# Talking to an Acidic Helix: An Fv on a Lipoate–Protein Ligase

Let's begin with one glutamate. It sits on a helix of the target, near the end that runs into a loop, and it offers a binder a negative charge with more acids not far away. The target is a lipoate–protein ligase from *Candidatus* Woesearchaeota archaeon, possibly one domain of it. Enzymes of this family attach lipoate to proteins.

Target sequence: MNCIIHKVPNGKLLKVFLDVKEGRIDTIKITGDFFVHPEEAIEELEKHLCGVGIADIEQVVHAFFEQRDVEMVGLTEESLIQVLKDGSRT

Our binder is an antibody Fv, a VH paired with a VL, and here is where it starts.

Starting design: VH: EVKLVESGGGLVKPGGSLKLSCAASGFIFGVYSMSWVRQTPEKRLEWVVSIDVDDGSAYLDSVKGRFTVSRDNARNILYLQMTSLRSEDTAMYFCARLTRPKSVSNTNGNVWGAGTSVTVSS VL: DVLMTQTPLSLPVSLGDQASISCRSSQTLLHSNGKNHLDWFLQKPGQSPKLLIYKTSNRLSGVPDRFSGSGSGTDFTLKISRVEAEDLGVYYCFQLRELIITFGGGTKLEIK

Predicted complex (target, then binder):
Amino acid sequence: MNCIIHKVPNGKLLKVFLDVKEGRIDTIKITGDFFVHPEEAIEELEKHLCGVGIADIEQVVHAFFEQRDVEMVGLTEESLIQVLKDGSRT
Amino acid sequence: EVKLVESGGGLVKPGGSLKLSCAASGFIFGVYSMSWVRQTPEKRLEWVVSIDVDDGSAYLDSVKGRFTVSRDNARNILYLQMTSLRSEDTAMYFCARLTRPKSVSNTNGNVWGAGTSVTVSS
Amino acid sequence: DVLMTQTPLSLPVSLGDQASISCRSSQTLLHSNGKNHLDWFLQKPGQSPKLLIYKTSNRLSGVPDRFSGSGSGTDFTLKISRVEAEDLGVYYCFQLRELIITFGGGTKLEIK
Repeated sequence: MNCIIHKVPNGKLLKVFLDVKEGRIDTIKITGDFFVHPEEAIEELEKHLCGVGIADIEQVVHAFFEQRDVEMVGLTEESLIQVLKDGSRT
Repeated sequence: EVKLVESGGGLVKPGGSLKLSCAASGFIFGVYSMSWVRQTPEKRLEWVVSIDVDDGSAYLDSVKGRFTVSRDNARNILYLQMTSLRSEDTAMYFCARLTRPKSVSNTNGNVWGAGTSVTVSS
Repeated sequence: DVLMTQTPLSLPVSLGDQASISCRSSQTLLHSNGKNHLDWFLQKPGQSPKLLIYKTSNRLSGVPDRFSGSGSGTDFTLKISRVEAEDLGVYYCFQLRELIITFGGGTKLEIK
């Protein structure tokens, strides 16, 4: 299991636990001291990312947030996508 | 590059059936909710049905029990099976991916096809 | 069910005029995030509808600044400060709540 810790520019700490099997996300946990409302959104995103191919991560994250009214403070979609891509390449 | 192409429209008698198809390309189809929207001859837009990523659906009351939405995520196709058609169902039927942009530069968040024409007439 | 009423249904103008289109919903469109989820579409003749403004007042890139949206709760307005020929067509207000979508009845902007 890979753990990526990232300080979001002008933001908060992002900590991602990620395991990749056969080029797809097997397990994922997204944590940190950022704020997300509704609170369930991050757990729902984790479920949507399970089984996703590495090349598809960015589009899946964009699609998720395009279809939901989620507020994030201290975290951006771009930072989240970058950490997920970085964590999935090793 | 994001593209929706409808087909399957035509002329049909009242009580008849048609199945519309919408071929999607340029995006990961299976992660988006999709909708059918129709435009009447009076130029009124009317939402018909939406289907989410888990095949949950919601229908316009007047089409419930007569229309069925489905999706084939392997082939990137959205379907609308229409039965018991009425003259009031005459419209241009659009396939649409309707999301709300996150920024003013996100012009691809709302995608419409060109539509397929359905005419229900004796 | 959310009902959306647009007025006027037809809006004849001369080029250069200001145009104002009203949309009223039967339920508040204010979301818990403090933003009103009301969008505006334009359908030009022979084209599919295109989004102009989202969440009441946010113009998409490429939409001229003569378009402005305002309102809150149940009452919303689209204004065009100086109508040009390219602005003609049918305007629709729009809301999306869960899987359910409602369009207003449309306002045809046309030359006198």

Residues are numbered sequentially along each chain. Every structure here is computed, and so is every binding result, which comes from a structure prediction model's scoring of the interface; nothing has been measured.

That glutamate is target E66. In the starting model, VH Y32 and N106 hydrogen-bond to it, and VH T99 packs against it. Nearby, VH I28 sits over target D56 and Q59, and V31 over target A63. The VL works at the loop, where H31, H37 and K55 gather around target D69. Each step below edits the best design so far. Try guessing each result before you read on.

## Step 1: VH F27I with VL H31Y

The edits are F27I in CDR-H1 and H31Y in CDR-L1. The pair ranks far worse in silico, so the starting design stays. Beforehand, VH F27 only grazes target Q59, while VL H31 packs on target D69. Afterwards the model cannot settle on a placement for the complex. F27's slight contact doesn't explain so large a drop; perhaps the loop needs its aromatic ring. With two edits together, we can't assign the blame.

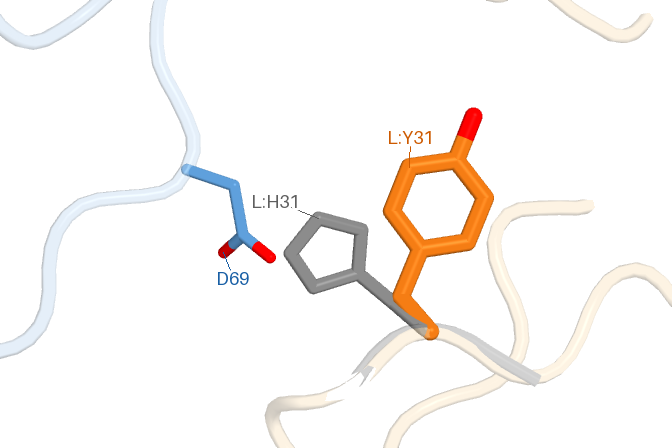
VL H31Y in close-up, with the old side chain in gray, the new one in orange and target D69 in blue. Dashes in these pictures mark polar contacts in a single prediction; a bond that most other predictions lack is treated as absent in the text.

## Step 2: VH V31T with VH N106D

Now V31T in CDR-H1 joins N106D in CDR-H3. This version underperforms the best design so far in silico, and we don't carry it forward. V31 packs on target A63; T31 shifts to target V60, though its backbone still hydrogen-bonds to Q67. N106 hydrogen-bonds to target E66, whereas D106 puts a second negative charge beside it. That repulsion is a likely cost, and new contacts from VH V53, T99 and K102 don't make up for the changes.

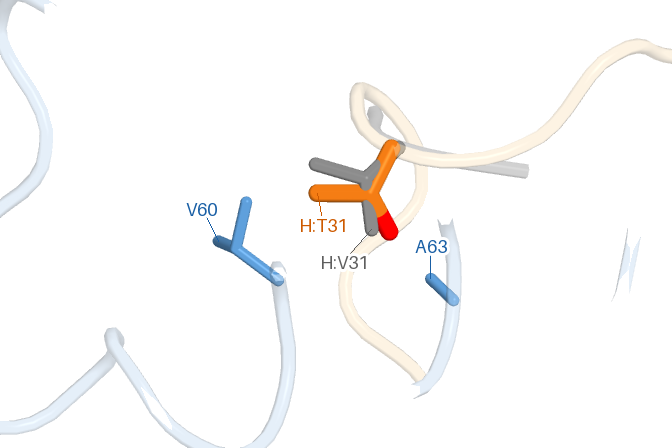
VH V31T in close-up, with target V60 and A63.

## Step 3: VH I28H with VH Y32H

Two CDR-H1 residues become histidine: I28H and Y32H. In silico the result ranks worse, so the starting design remains our base. I28 packs on target D56 and Q59, and its backbone hydrogen-bonds to Q59; H28 merely brushes D56. Y32 packs on target A63 and Q67 and hydrogen-bonds to E66, while H32 rests on Q59. The binder has also moved to a different pose, so this isn't a clean swap of side chains. The smaller ring of histidine may simply cover less than tyrosine does.

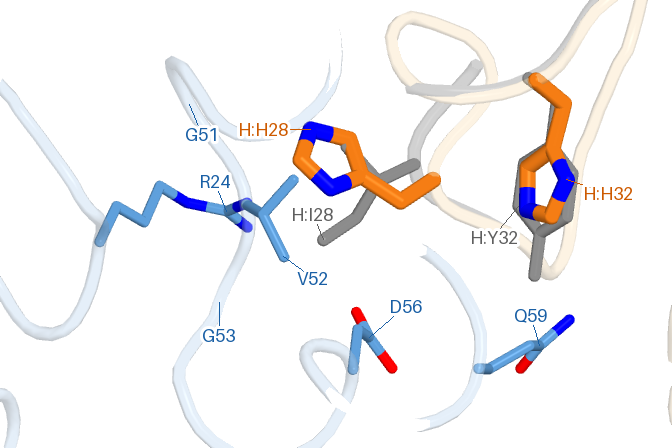
VH I28H and Y32H, with the old binder laid onto the new pose, near target R24, D56 and Q59.

## Step 4: VH F27S with VH T99A

Next come F27S in CDR-H1 and T99A in CDR-H3. Together they rank far worse in silico, and the best design so far is unchanged. T99 packs on target E66 and Q67, and alanine has less side chain to offer there. F27, as before, scarcely meets Q59. The model gives no dependable arrangement of the edited complex, so we have no new contacts to read. Serine also lacks the aromatic ring at 27, which may matter, but the two effects can't be separated.

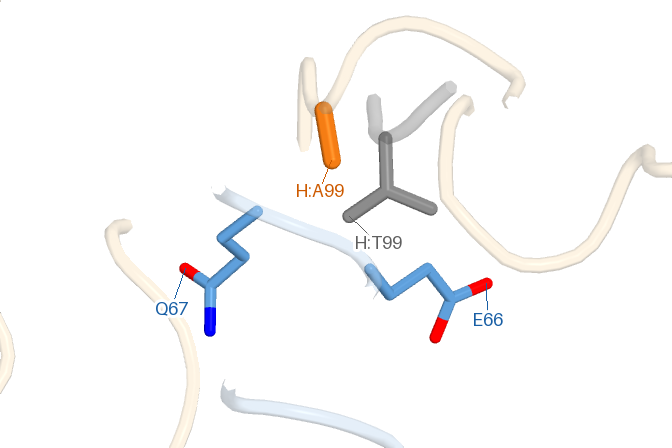
VH T99A in close-up, with target E66 and Q67.

## Step 5: VH F27L with VL N33E

This time F27L in the VH is paired with N33E in CDR-L1. The design falls far behind in silico, and we keep what we had. VL N33 lies at the fringe of target D69, with little contact. Glutamate there would bring a negative charge towards a negative residue, a plausible source of trouble. Yet F27 has changed as well, and the edited complex has no trustworthy pose, so the cause stays open.

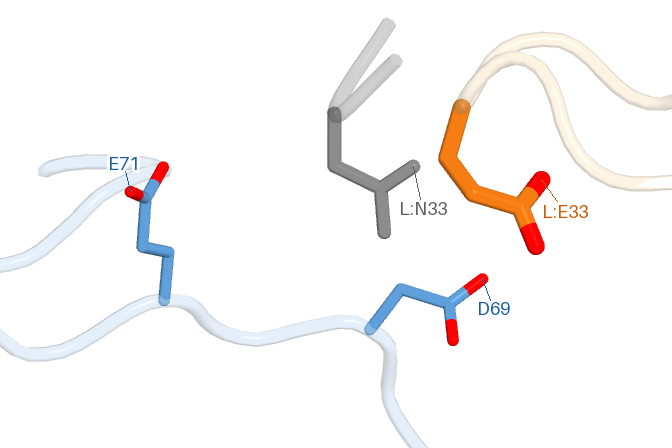
VL N33E in close-up, with target D69 and E71.

## Step 6: VH F27N with VH I28H

Neighbours in CDR-H1 change together: F27N and I28H. The outcome is far worse in silico, so neither edit is kept. I28 loses its greasy side chain, which had packed on target D56 and Q59, and asparagine replaces the aromatic ring at 27. Losing two nonpolar side chains side by side may unsettle the loop. That is only an inference, because the prediction doesn't place the new complex reliably.

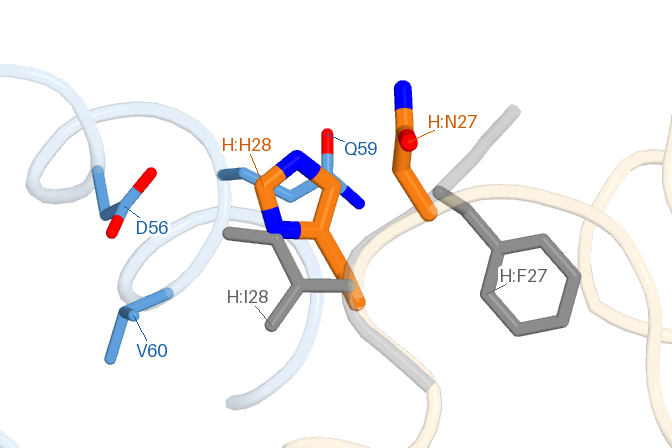
VH F27N and I28H in close-up, with target D56, Q59 and V60.

## Step 7: VH F27N with VH V31M

F27N returns, now beside V31M. Again the pair ranks far worse in silico, and the starting design still leads. V31 packs on target A63, a very small residue, and its backbone hydrogen-bonds to target Q67. Methionine is longer and may be too bulky for that spot. F27N could equally be responsible, and with no confident model of the edited complex, the contacts can't decide between them.

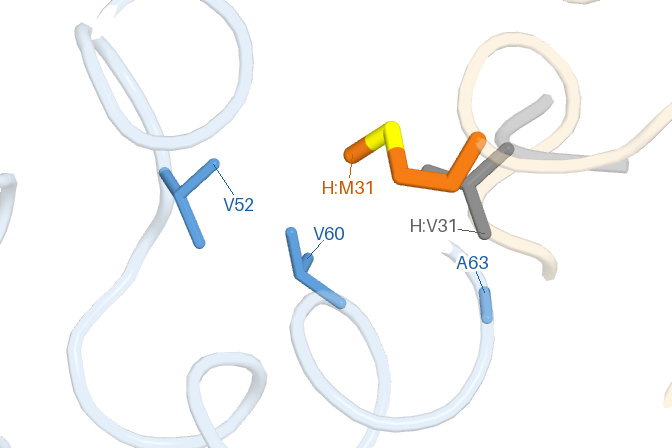
VH V31M in close-up, with target V52, V60 and A63.

## Step 8: VH I28L with VH Y32K

Here the edits are I28L and Y32K, both in CDR-H1. This design is far worse in silico and goes no further. I28L is a mild change, one nonpolar side chain for another. Y32K is bolder: lysine's positive charge might seem to suit target E66, but it gives up the aromatic ring that packs on A63 and Q67. That loss may weigh more than the charge, although the model finds no firm pose that would show it.

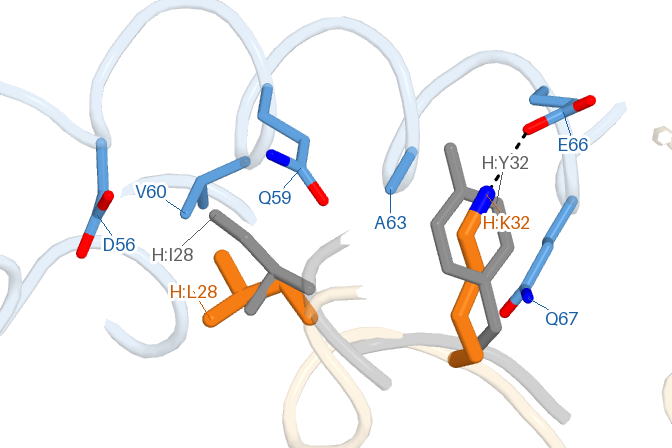
VH I28L and Y32K in close-up, with target Q59, A63, E66 and Q67.

## Step 9: VH I28E with VH Y32I

Consider I28E together with Y32I. It ranks worse in silico, and the best design so far holds its place. E28 forms a salt bridge with target R24, but it also sits near target D56, where like charges should repel. I32 packs on target Q59 and no longer hydrogen-bonds to E66, as isoleucine's side chain has no polar group to do so. The pose has shifted too, so some of the difference may come from the new arrangement.

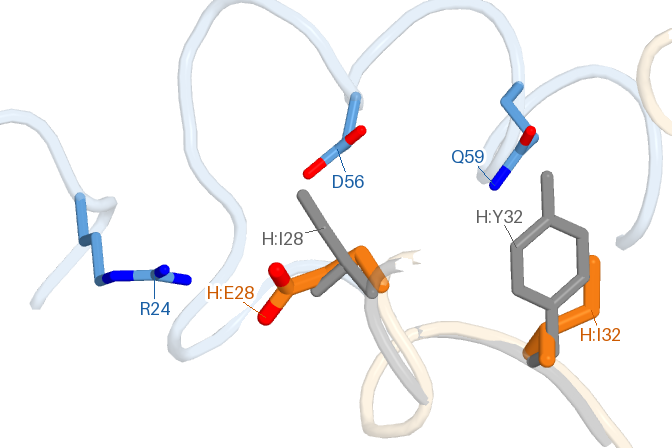
VH I28E and Y32I, with the old binder laid onto the new pose, near target R24, D56 and Q59.

## Step 10: VH N106D with VL S32P

N106D comes back, this time with S32P in CDR-L1. In silico the design ranks level with the best so far, which we retain. D106 gives up the hydrogen bond to target E66 and only skims H62. Meanwhile VH T99 gains a hydrogen bond to E66, which may offset the loss. VL S32 has a marginal contact with target H37, and P32 has no lasting one, so little seems at stake there.

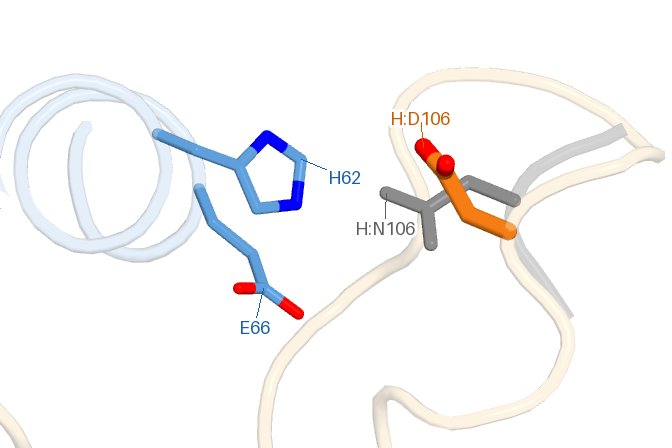
VH N106D in close-up, with target H62 and E66.

## Step 11: VH N106R with VL H31G

Position 106 changes again, to arginine, alongside H31G in CDR-L1. The pair outperforms the best design so far in silico, and both edits are carried forward. R106 makes salt bridges with target E66 and E77, and it packs on and hydrogen-bonds to H62. A positive charge suits this acidic patch, which probably helps. G31 keeps only a trace of H31's packing on target D69, while the backbone of VL S32 gains a hydrogen bond there. The two edits arrive together, so R106 can't claim all the credit.

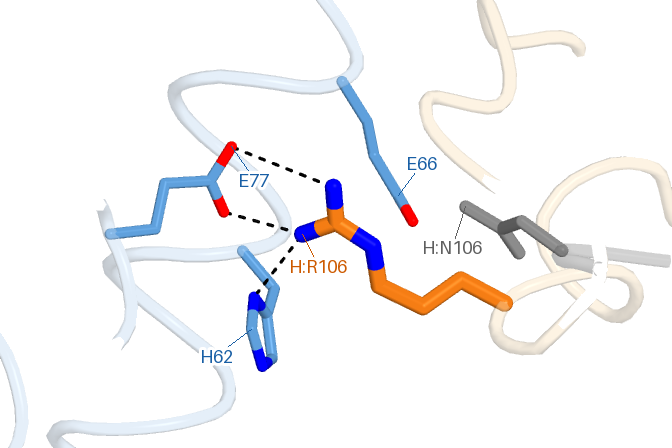
VH N106R in close-up, with target H62, E66 and E77.

## Step 12: VH I28M with VH Y32Q

From this new base, the edits are I28M and Y32Q. They rank far worse in silico, so the design from step 11 stands. I28 still covers target D56 and Q59, and Y32 now packs on A63 alone. Glutamine is polar but has no ring, which may leave A63 poorly covered. The prediction offers no reliable pose, and it doesn't tell us how much M28 contributes.

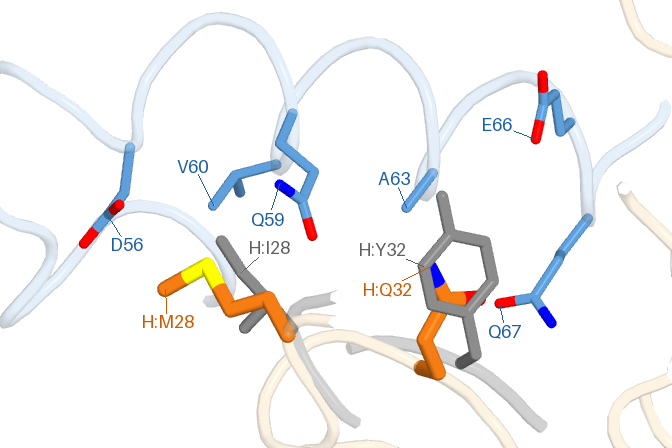
VH I28M and Y32Q in close-up, with target D56, Q59, A63 and E66.

## Step 13: VH F27P with VH Y32E

Proline goes in at 27 and glutamate at 32: F27P and Y32E. The result is far worse in silico, and neither edit is adopted. Glutamate at 32 would place a negative charge near target E66 and remove the ring that packs on A63. Repulsion is a reasonable suspicion. F27P is a drastic change in its own right, however, and the complex has no settled pose to examine.

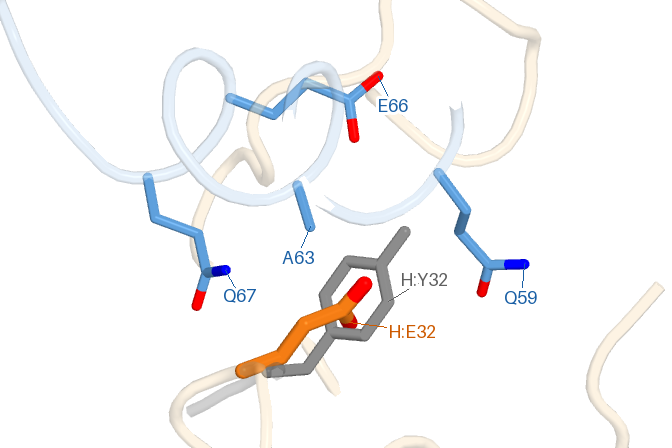
VH Y32E, with the variant laid onto the earlier design's pose, near target A63, E66 and Q67.

## Step 14: VH T99V with VH R100L

Two neighbours in CDR-H3 change: T99V and R100L. This design ranks better in silico and becomes our new base. V99 still packs on target E66, though no longer on Q67. L100 keeps the backbone-to-backbone hydrogen bond with E66 and adds packing on target R68 and D69. Y32 regains its hydrogen bond to E66 and its packing on Q67. Several other contacts disappear, including one between VH K102 and E66. The extra nonpolar packing may help, but the edits can't be ranked against each other.

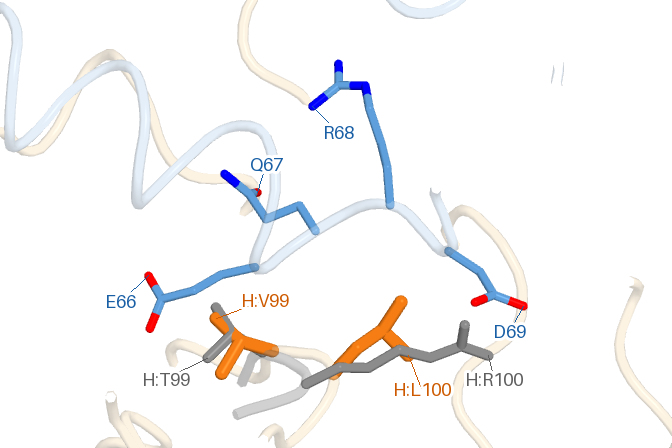
VH T99V and R100L in close-up, with target E66, Q67, R68 and D69.

## Step 15: VH Y32W with VL H37Y

The edits are Y32W in CDR-H1 and H37Y in CDR-L1. In silico this version ranks worse, and step 14's design is kept. W32 packs on target A63, E66 and Q67, but the hydrogen bond to E66 is gone. Y37 still hydrogen-bonds to target D69 without packing on it, and VL N33 loses its own hydrogen bond there. Fewer polar links to the two acids may explain the drop, despite tryptophan's large ring.

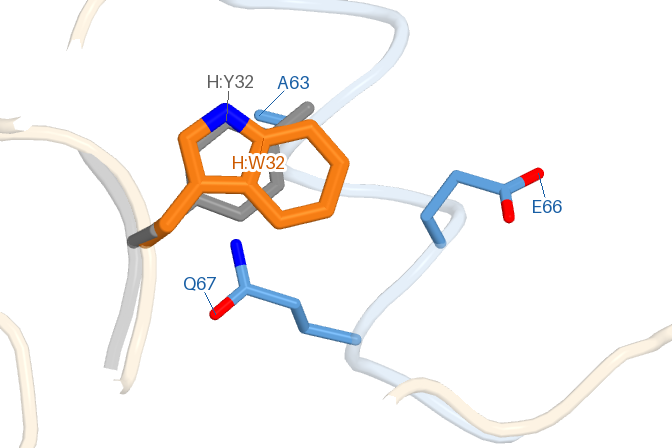
VH Y32W in close-up, with target A63, E66 and Q67.

## Step 16: VH Y32L with VH G109N

Now Y32L meets G109N in CDR-H3. The design drops far below the best so far in silico and is set aside. Leucine is nonpolar, but it has neither tyrosine's ring nor its hydroxyl, so it cannot replace the hydrogen bond to target E66. G109 makes only glancing contact with E66, and asparagine adds bulk. Either change could matter, and the model has no confident placement to help us choose.

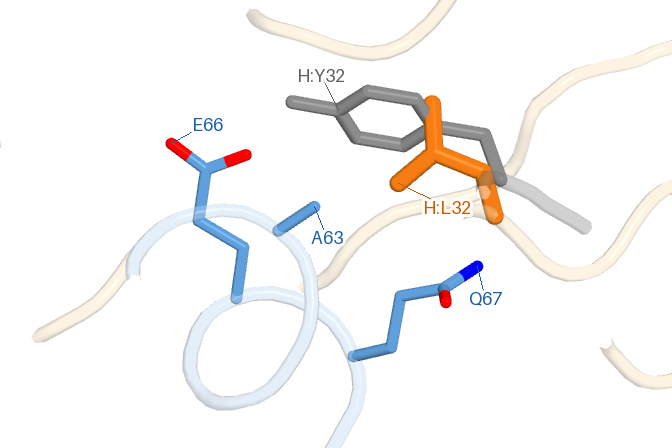
VH Y32L in close-up, with target A63, E66 and Q67.

## Step 17: VH Y32R with VH R106I

An arginine appears at 32 as another leaves 106: Y32R and R106I. This ranks far worse in silico, so we hold on to step 14's design. R32 forms a salt bridge with target E66 and still packs on A63, but its packing on Q67 is lost. I106 has no stable contact at all, where R106 had bonded to target H62 and E77. An uncharged side chain cannot replace that salt bridge, which is probably part of the cost.

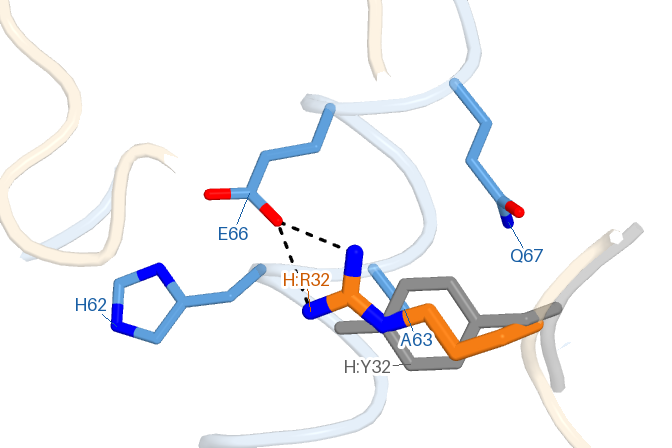
VH Y32R in close-up, with target H62, A63, E66 and Q67.

## Step 18: VH Y32G with VL N33D

Finally, Y32G strips one side chain away, and N33D adds a charge in CDR-L1. The pair is far worse in silico and isn't carried forward. Glycine has no side chain to cover target A63 and Q67 or to reach E66. VL N33 hydrogen-bonds to target D69, while aspartate would set two negative charges against each other. Both changes look costly, but the complex has no dependable pose, so their shares are unknown.

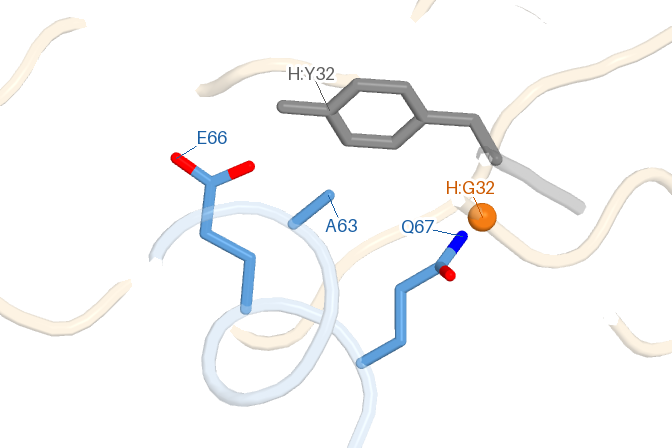
VH Y32G in close-up, with target A63, E66 and Q67.

## The design we end with

The best design overall is the one from step 14. It carries VH T99V, R100L and N106R, plus VL H31G, and it ranks far better than the start in silico. Its predicted interface is only moderately confident.

Final design: VH: EVKLVESGGGLVKPGGSLKLSCAASGFIFGVYSMSWVRQTPEKRLEWVVSIDVDDGSAYLDSVKGRFTVSRDNARNILYLQMTSLRSEDTAMYFCARLVLPKSVSRTNGNVWGAGTSVTVSS VL: DVLMTQTPLSLPVSLGDQASISCRSSQTLLGSNGKNHLDWFLQKPGQSPKLLIYKTSNRLSGVPDRFSGSGSGTDFTLKISRVEAEDLGVYYCFQLRELIITFGGGTKLEIK

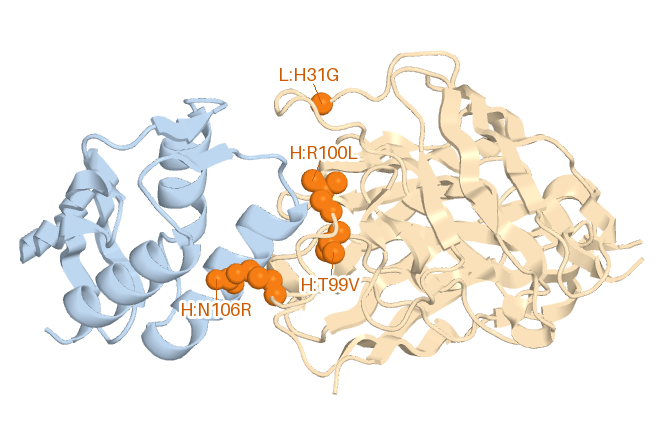
The whole final complex, with the target in pale blue, the binder in pale orange and the side chains that differ from the start as orange spheres.

## What this target wants from a binder

The predictions favor a binder that covers the helix with nonpolar and aromatic side chains and meets its acids with positive or neutral polar groups.

At VH 32, keep tyrosine. It combines a ring over target A63 and Q67 with a hydrogen bond to E66, and none of its replacements ranks better, whether charged, greasy, small or aromatic. Each was tested with a partner edit, so the evidence is consistent but not clean.

VH 28 and 31 favor the original isoleucine and valine, which pack on D56 and Q59 and on A63. Leave VH F27 alone as well: every design that replaces it ranks far worse, though its contacts don't show why.

In CDR-H3, arginine at 106 suits H62 and E77. Aspartate there is level at best, and isoleucine loses the contacts. Valine at 99 and leucine at 100 are favored as a pair.

On the VL, asparagine at 33 and histidine at 37 suit D69. Above all, be wary of placing new negative charges near E66, D69 or D56: no design that does so ranks better, even if partner edits share the blame.